Nanobody variants against a TIGR02450 family Trp-rich protein

The target, a TIGR02450 family Trp-rich protein from Pseudomonadota, or possibly one domain of it: MNKIHPKKLLHSKWTATSPKNKEKHFVVTEMELDEDGNVVQCVIEAVMSKREQEMNWQDLKDPELWRQGWK

The starting binder, a 120-residue nanobody: EVQLLESGGGEVQPGGSLRLSCAASGFTFRLNEMSWYRQAPGKQREWVSEIWTDGDTYYAESVKGRFTISRDNAKNTLYLQMSSLRAEDTAVYYCAKIKRPFIRSANAHWGQGTLVTVKP

In silico complex, binder last:
């Protein structure tokens, strides 16, 4: 599993292992936590299209889905 | 919690039209890719159409030119306009929220479905 911490994810760079489209490079552009430290919002942006989508931040832990950095 | 409620199904004659709606809640609608799927009796659920957050749309070959997907982000509502309906379009139609953006995945949240019957 990728070693990640939600407080360190903002602006982090990611590569989709099996991209749905030819868009493989991404940046986390929004992270929001509540008073208890739970993630209430995570937004990732495709670098090529600037398209943003909300995501479950815990999916970034799965190396079969995401690789850390732009590879 | 994600909730998806489909409506607008019914019986139509071949060549007829229907408009399906899906009321969505429990997530930020405008930041999520949305899809329609359908399941005919005795068959596996199949992908019909999807609309991305930038408004790009995609269709299965079997419905291309006859169905139009759209969304109204202000109303948190997904639509499927169906025209030139055929008997093979008879199915339960499901609204779906894709769980994992940008990657190939079969995982989605599903609605309860709405039945479309095209009379023989």

The site on the target spans strand residues including F26, I44, R51 to E54 and W66, loop residues including S18 to N21, M55 and L65, and D59 in a helix. Numbering is sequential along each chain. All structures and changes in binding here are computed, and none is measured. Every mutation is in the binder, and each trial builds on the best design so far, called the reference.

1. R104 in CDR3 hydrogen-bonds to the backbone of target S18 and P19. Does R104G weaken or strengthen the grip? It greatly weakens the predicted grip. No reliable complex emerges, perhaps because glycine leaves the loop too flexible to pair with the target's backbone.

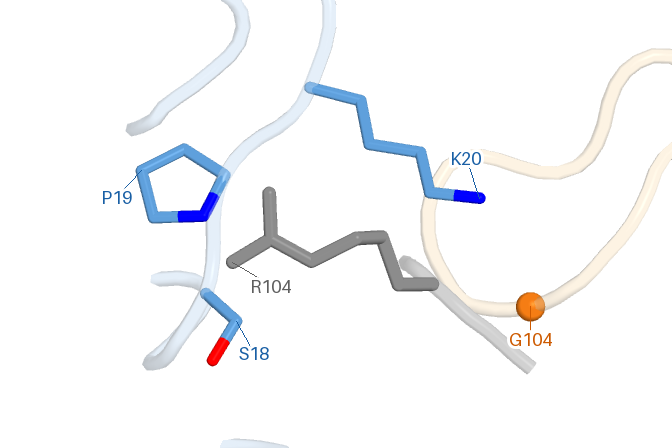
R104G near target S18, P19 and K20, with the old side chain gray, the new residue orange and the target's residues blue. Dashes in these pictures mark polar contacts in a single prediction; a bond that most other predictions lack is treated as absent in the text.

2. R100, also in CDR3, forms a salt bridge with target D59 and leans on L65. Does R100N, with R104E beside target S18, reduce binding? Yes, predicted binding falls sharply. The binder has no clear placement, and losing the salt bridge may contribute.

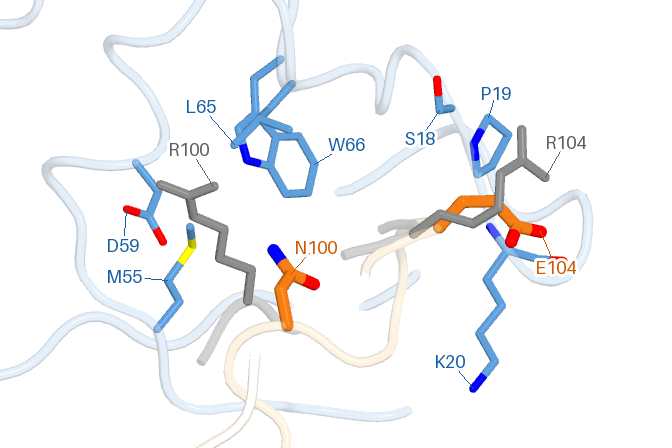
R100N and R104E with target S18, K20, D59 and L65.

3. T28 in CDR1 hydrogen-bonds to target E54, while F102 in CDR3 nestles among target F26, I44, A46, R51 and Q53. Would T28S with F102L disrupt binding? Yes, severely, by prediction. The model settles on no arrangement. Leucine may underfill the ring's pocket, though neither mutation is tested alone.

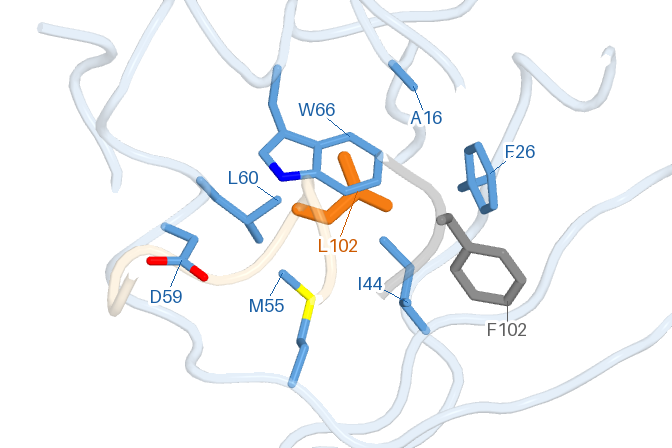
F102L laid onto the reference pose, near target F26, I44 and W66.

4. D54 in CDR2 pairs with target R51, R100 pairs with target D59, and I103 in CDR3 rests on target L65 and W66. Should D54N, R100N and I103L go into affinity maturation? Yes, together they boost predicted binding and become the reference. N54 still lies against target R51 and L103 keeps both hydrophobic partners, but N100 only grazes target D59. Binder E33 switches its salt bridge from target K20 to R51, which binder D56 releases. That rearrangement may help, but no single mutation can take the credit.

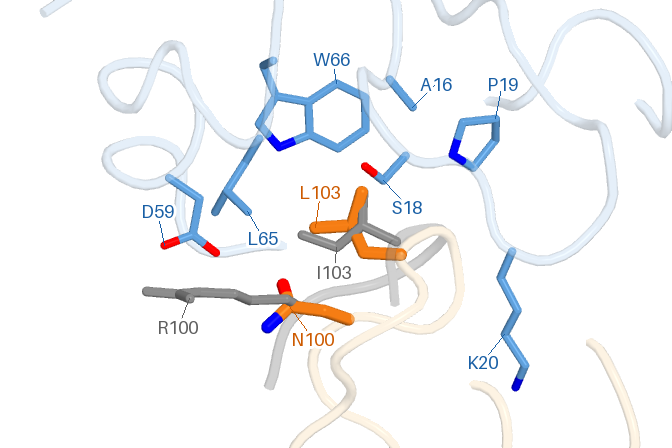
I103L and R100N with target D59, L65 and W66.

5. With N100 hardly reaching target D59, does N100R tighten or loosen the modelled complex? It tightens the complex and is carried forward. Arginine recovers the salt bridge and lies along target D59 and L65, probably because it offers both charge and reach.

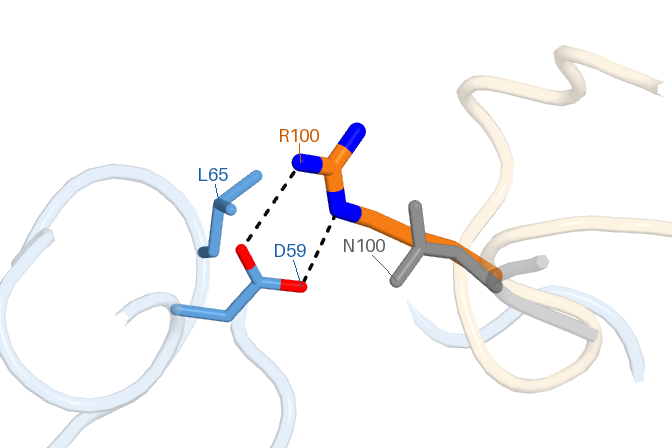
N100R with target D59 and L65.

6. T28 bonds to target E54, F102 occupies its pocket, and R104 pairs backbones with target S18. Can you tell whether T28N, F102W and R104S weaken or strengthen the grip? They weaken the predicted grip considerably. N28 loses its bond, while S104 keeps the backbone pairing. W102 trades target A46 and R51 for M55 and W66, and binder L103 leaves target W66, suggesting that the larger ring crowds its neighbour.

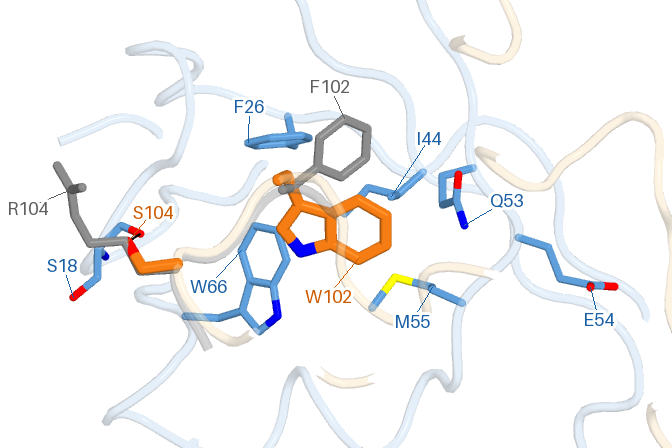
F102W and R104S with target S18, F26, I44 and W66.

7. N32 in CDR1 hydrogen-bonds to target Q53 and E54. Does N32Q, with F102L in the pocket and R104H beside target S18, reduce binding? Yes, the computed loss is large. No dependable structure remains to explain it, although leucine at 102 is again a suspect.

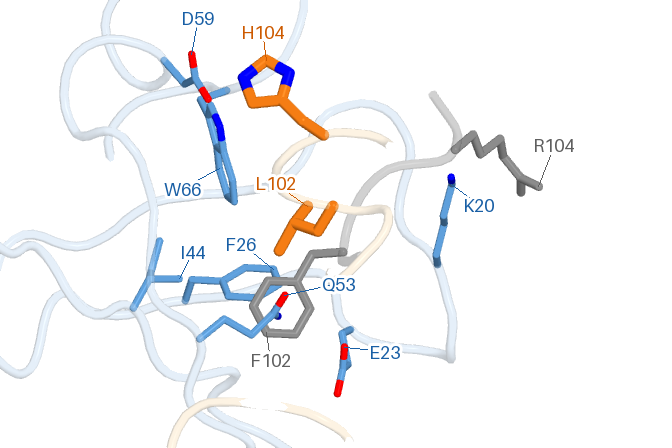
F102L and R104H with target K20, F26 and I44.

8. I98 in CDR3 just brushes target Q53, and L103 contacts target A16, L65 and W66. Would I98A with L103I disrupt binding? No, the pair enhances predicted binding and joins the reference. A98 makes no lasting contact, I103 holds target L65 and W66, and binder P101 gains target M55. The loop may sit more comfortably, through either mutation or both.

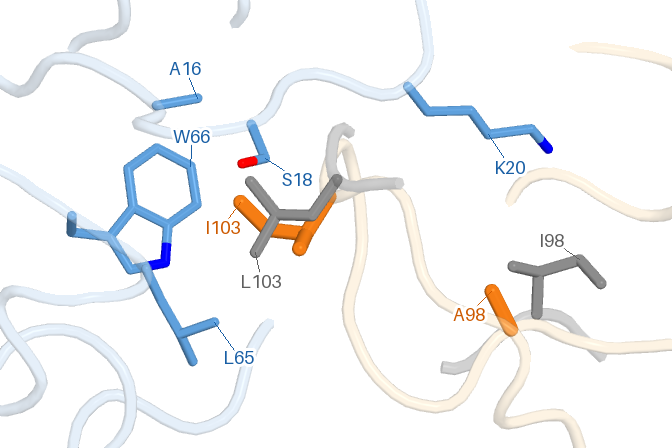
I98A and L103I with target A16, L65 and W66.

9. E33 in CDR1 now forms salt bridges with target K20 and R51, E50 in CDR2 also pairs with that lysine, and P101 rests on target Q53 and M55. Should E33R, E50L and P101L go forward? No, they badly undermine predicted binding. The complex is uncertain, plausibly because a basic patch loses two acidic partners and faces a new positive charge.

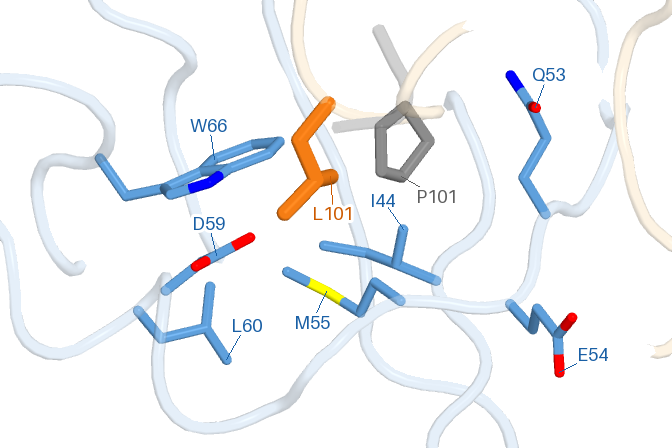
P101L laid onto the reference pose, near target Q53 and M55.

10. F27 in CDR1 skims target E54, and F102 sits against target F26, I44 and A46. In the model, does F27R with F102W tighten or loosen the complex? It loosens it greatly. R27 finds no steady partner, and W102 again shifts toward target M55 and W66. Binder P101 loses target M55 and binder I103 loses target L65, so tryptophan seems too bulky here.

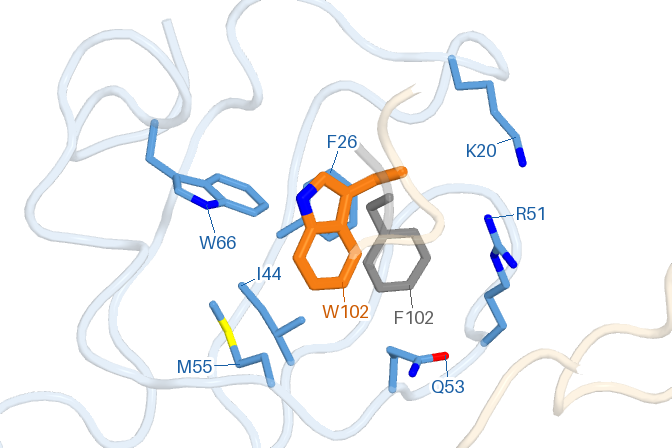
F102W with target F26, I44, M55 and W66.

11. T53 in CDR2 hydrogen-bonds to the backbone of target E52, and I103 covers target L65 and W66. Would you say T53A and I103Y weaken or strengthen the grip? The predicted grip is much weaker. A53 loses the bond. Y103 bonds to the backbone of target T17 and L65 but leaves W66, and binder R100 loses its salt bridge. The new polar contacts apparently cannot repay those losses.

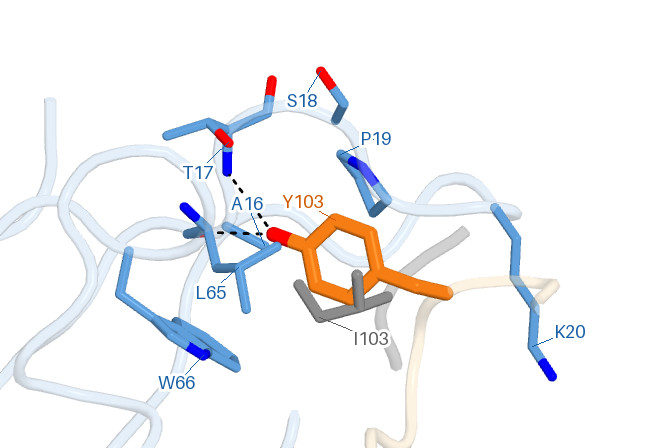
I103Y with target T17, S18, L65 and W66.

12. W52 in CDR2 lies against target N21, E23 and R51. Does W52Y, with T53E beside target E52 and F102E in the pocket, reduce binding? Yes, drastically in the prediction. No convincing complex forms. Burying a carboxylate is probably costly, and binder E53 may also repel target E52.

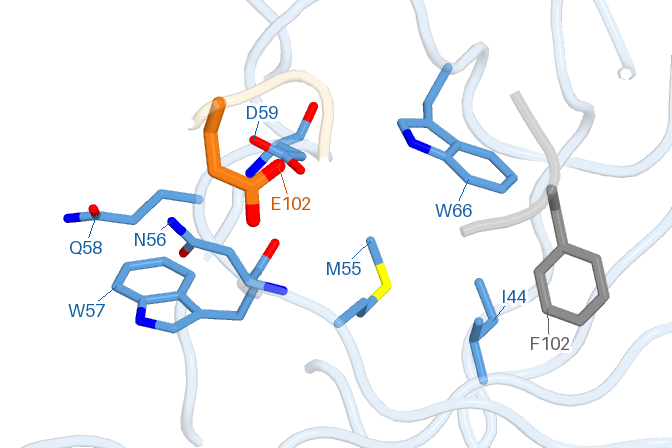
F102E laid onto the reference pose, near target I44, M55 and W66.

13. N32 hydrogen-bonds to target E54. Would N32Y disrupt binding? Yes, predicted binding is heavily disrupted. Y32 still bonds to target E54 and binder R30 gains a salt bridge with target E30, but binder T28 and L31 lose their hydrogen bonds to target E54. The ring likely pushes CDR1 out of position.

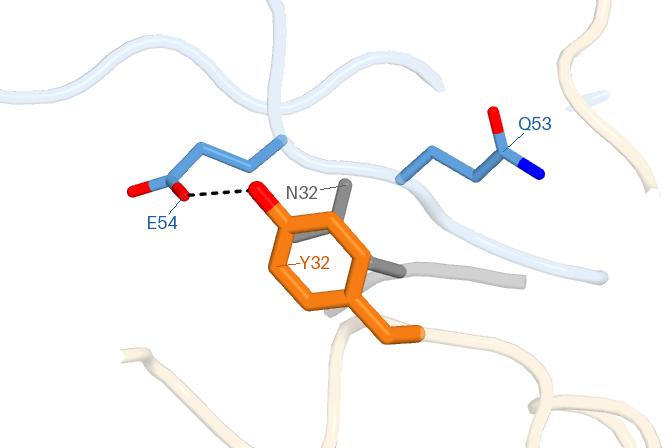
N32Y with target Q53 and E54.

14. R100 pairs with target D59, and I103 touches target L65 and W66. Should R100N and I103L enter the maturation round? No, they cut predicted binding steeply. N100 offers target D59 only a hydrogen bond, and L103 misses target W66. Both were in trial 4, which suggests that the gain there came from D54N or depended on the surrounding sequence.

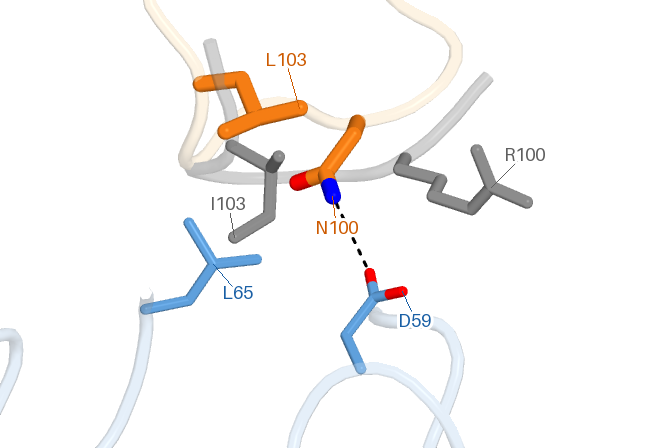
R100N and I103L near target D59 and L65, with the reference binder laid onto the new pose.

15. L31 in CDR1 touches target V43 and pairs backbones with target E54, while binder E33 and W52 both meet target R51. Do L31K, E33W and W52T tighten or loosen the modelled complex? They loosen it markedly. The binder's position is unresolved, perhaps because target R51 loses both a countercharge and an aromatic neighbour.

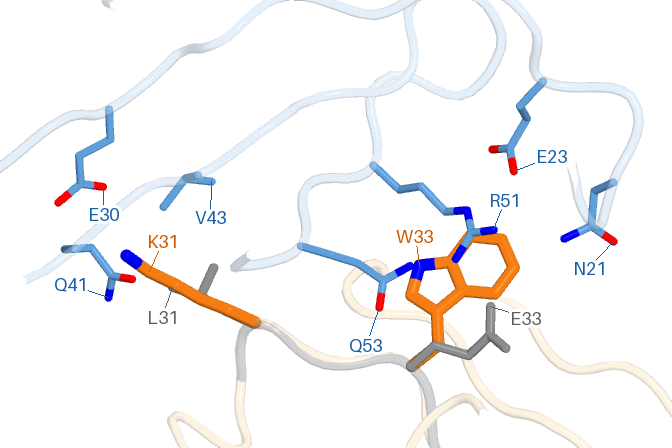
L31K and E33W laid onto the reference pose, near target V43, R51 and Q53.

16. E33 bridges target K20 and R51, P101 contacts target Q53 and M55, and R104 meets target S18. Do E33Y, P101L and R104F weaken or strengthen the grip? They leave the computed grip far weaker. Without a trustworthy structure, lost charge pairing and lost proline rigidity are only possible causes.

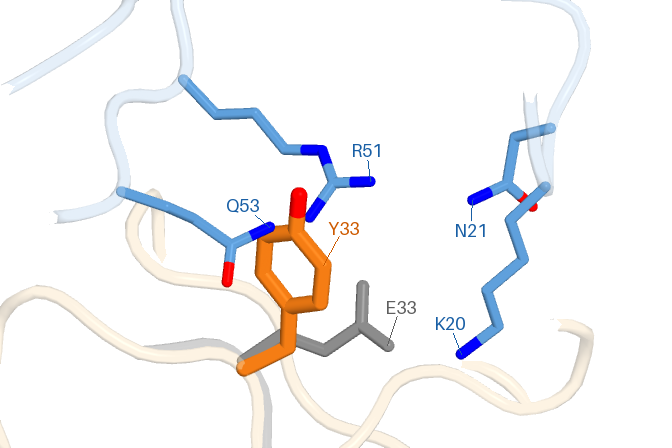
E33Y laid onto the reference pose, near target K20, R51 and Q53.

17. W52 spreads across target N21, E23 and R51. Does W52Y alone reduce binding? Yes, it reduces predicted binding. Y52 hydrogen-bonds to target N21 and stays against R51 but no longer reaches E23. Tryptophan's broader surface seems to be worth more than the added bond.

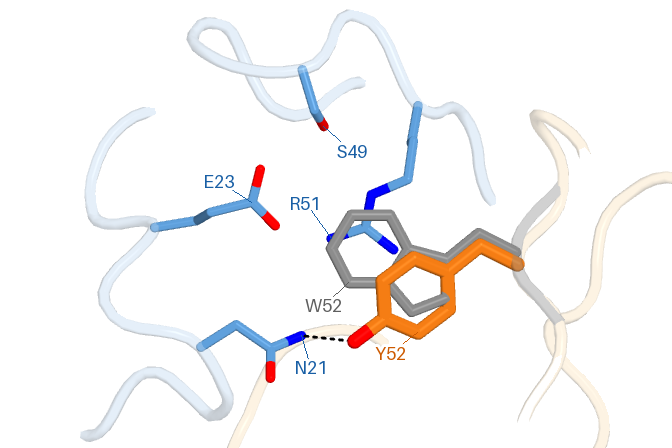
W52Y with target N21, E23 and R51.

18. T28, T53 and R104 hydrogen-bond to target E54, E52 and S18, respectively. Would T28Y, T53V and R104S disrupt binding? Yes, the predicted disruption is large. Y28 and S104 keep their backbone bonds, but the side-chain bond from 28 disappears and V53 scarcely meets target E52. The two threonine hydroxyls may matter, although their effects are not separated.

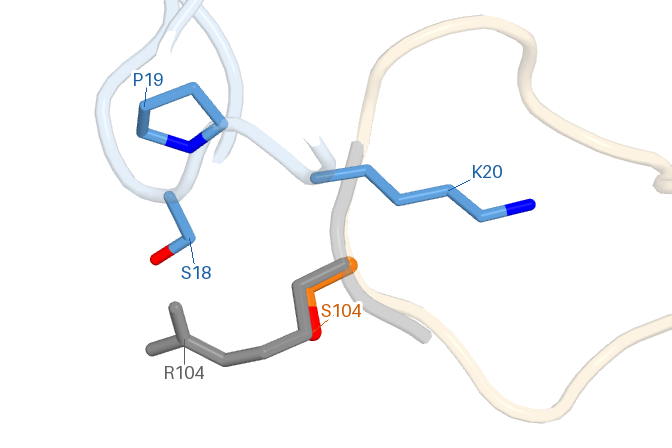
R104S with target S18, P19 and K20.

The best design overall is the reference from trial 8: EVQLLESGGGEVQPGGSLRLSCAASGFTFRLNEMSWYRQAPGKQREWVSEIWTNGDTYYAESVKGRFTISRDNAKNTLYLQMSSLRAEDTAVYYCAKAKRPFIRSANAHWGQGTLVTVKP

It differs from the start only by D54N and I98A and is predicted to bind far better. Neither mutation is tested alone, and their own contacts do not explain the gain.

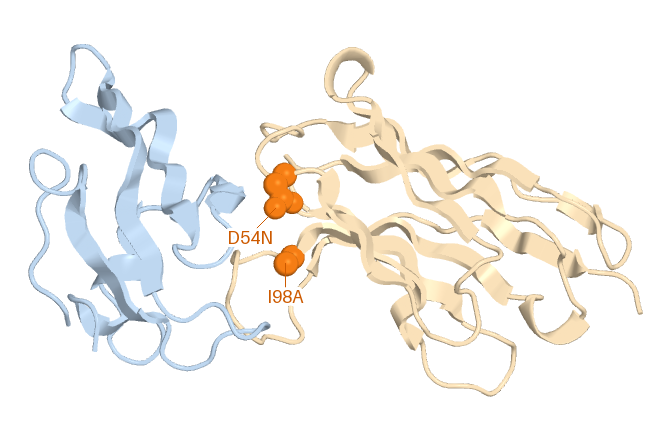
The whole final complex, with the target pale blue, the binder pale orange and the side chains changed by D54N and I98A as orange spheres.

What, then, does this target want from a binder? In CDR3, the predictions favor arginine at 100 for target D59, proline at 101 against target Q53 and M55, and phenylalanine at 102 in the pocket around target F26 and I44. They also favor isoleucine at 103 over target L65 and W66, and arginine at 104, pairing backbones with target S18.

In CDR1 and CDR2, they favor acids at 33 and 50 facing the target's K20 and R51 patch, a broad tryptophan at 52, and threonine at 53 for the backbone of target E52. Neutral asparagine serves at 54. Binder T28, L31 and N32 together hold target E54 through hydrogen bonds.

Single mutations argue against glycine at 104, asparagine at 100 and tyrosine at 32 or 52. With less certainty, since the evidence comes from combinations, the predictions also discourage resizing or charging the side chain at 102 and removing the acids at 33 and 50.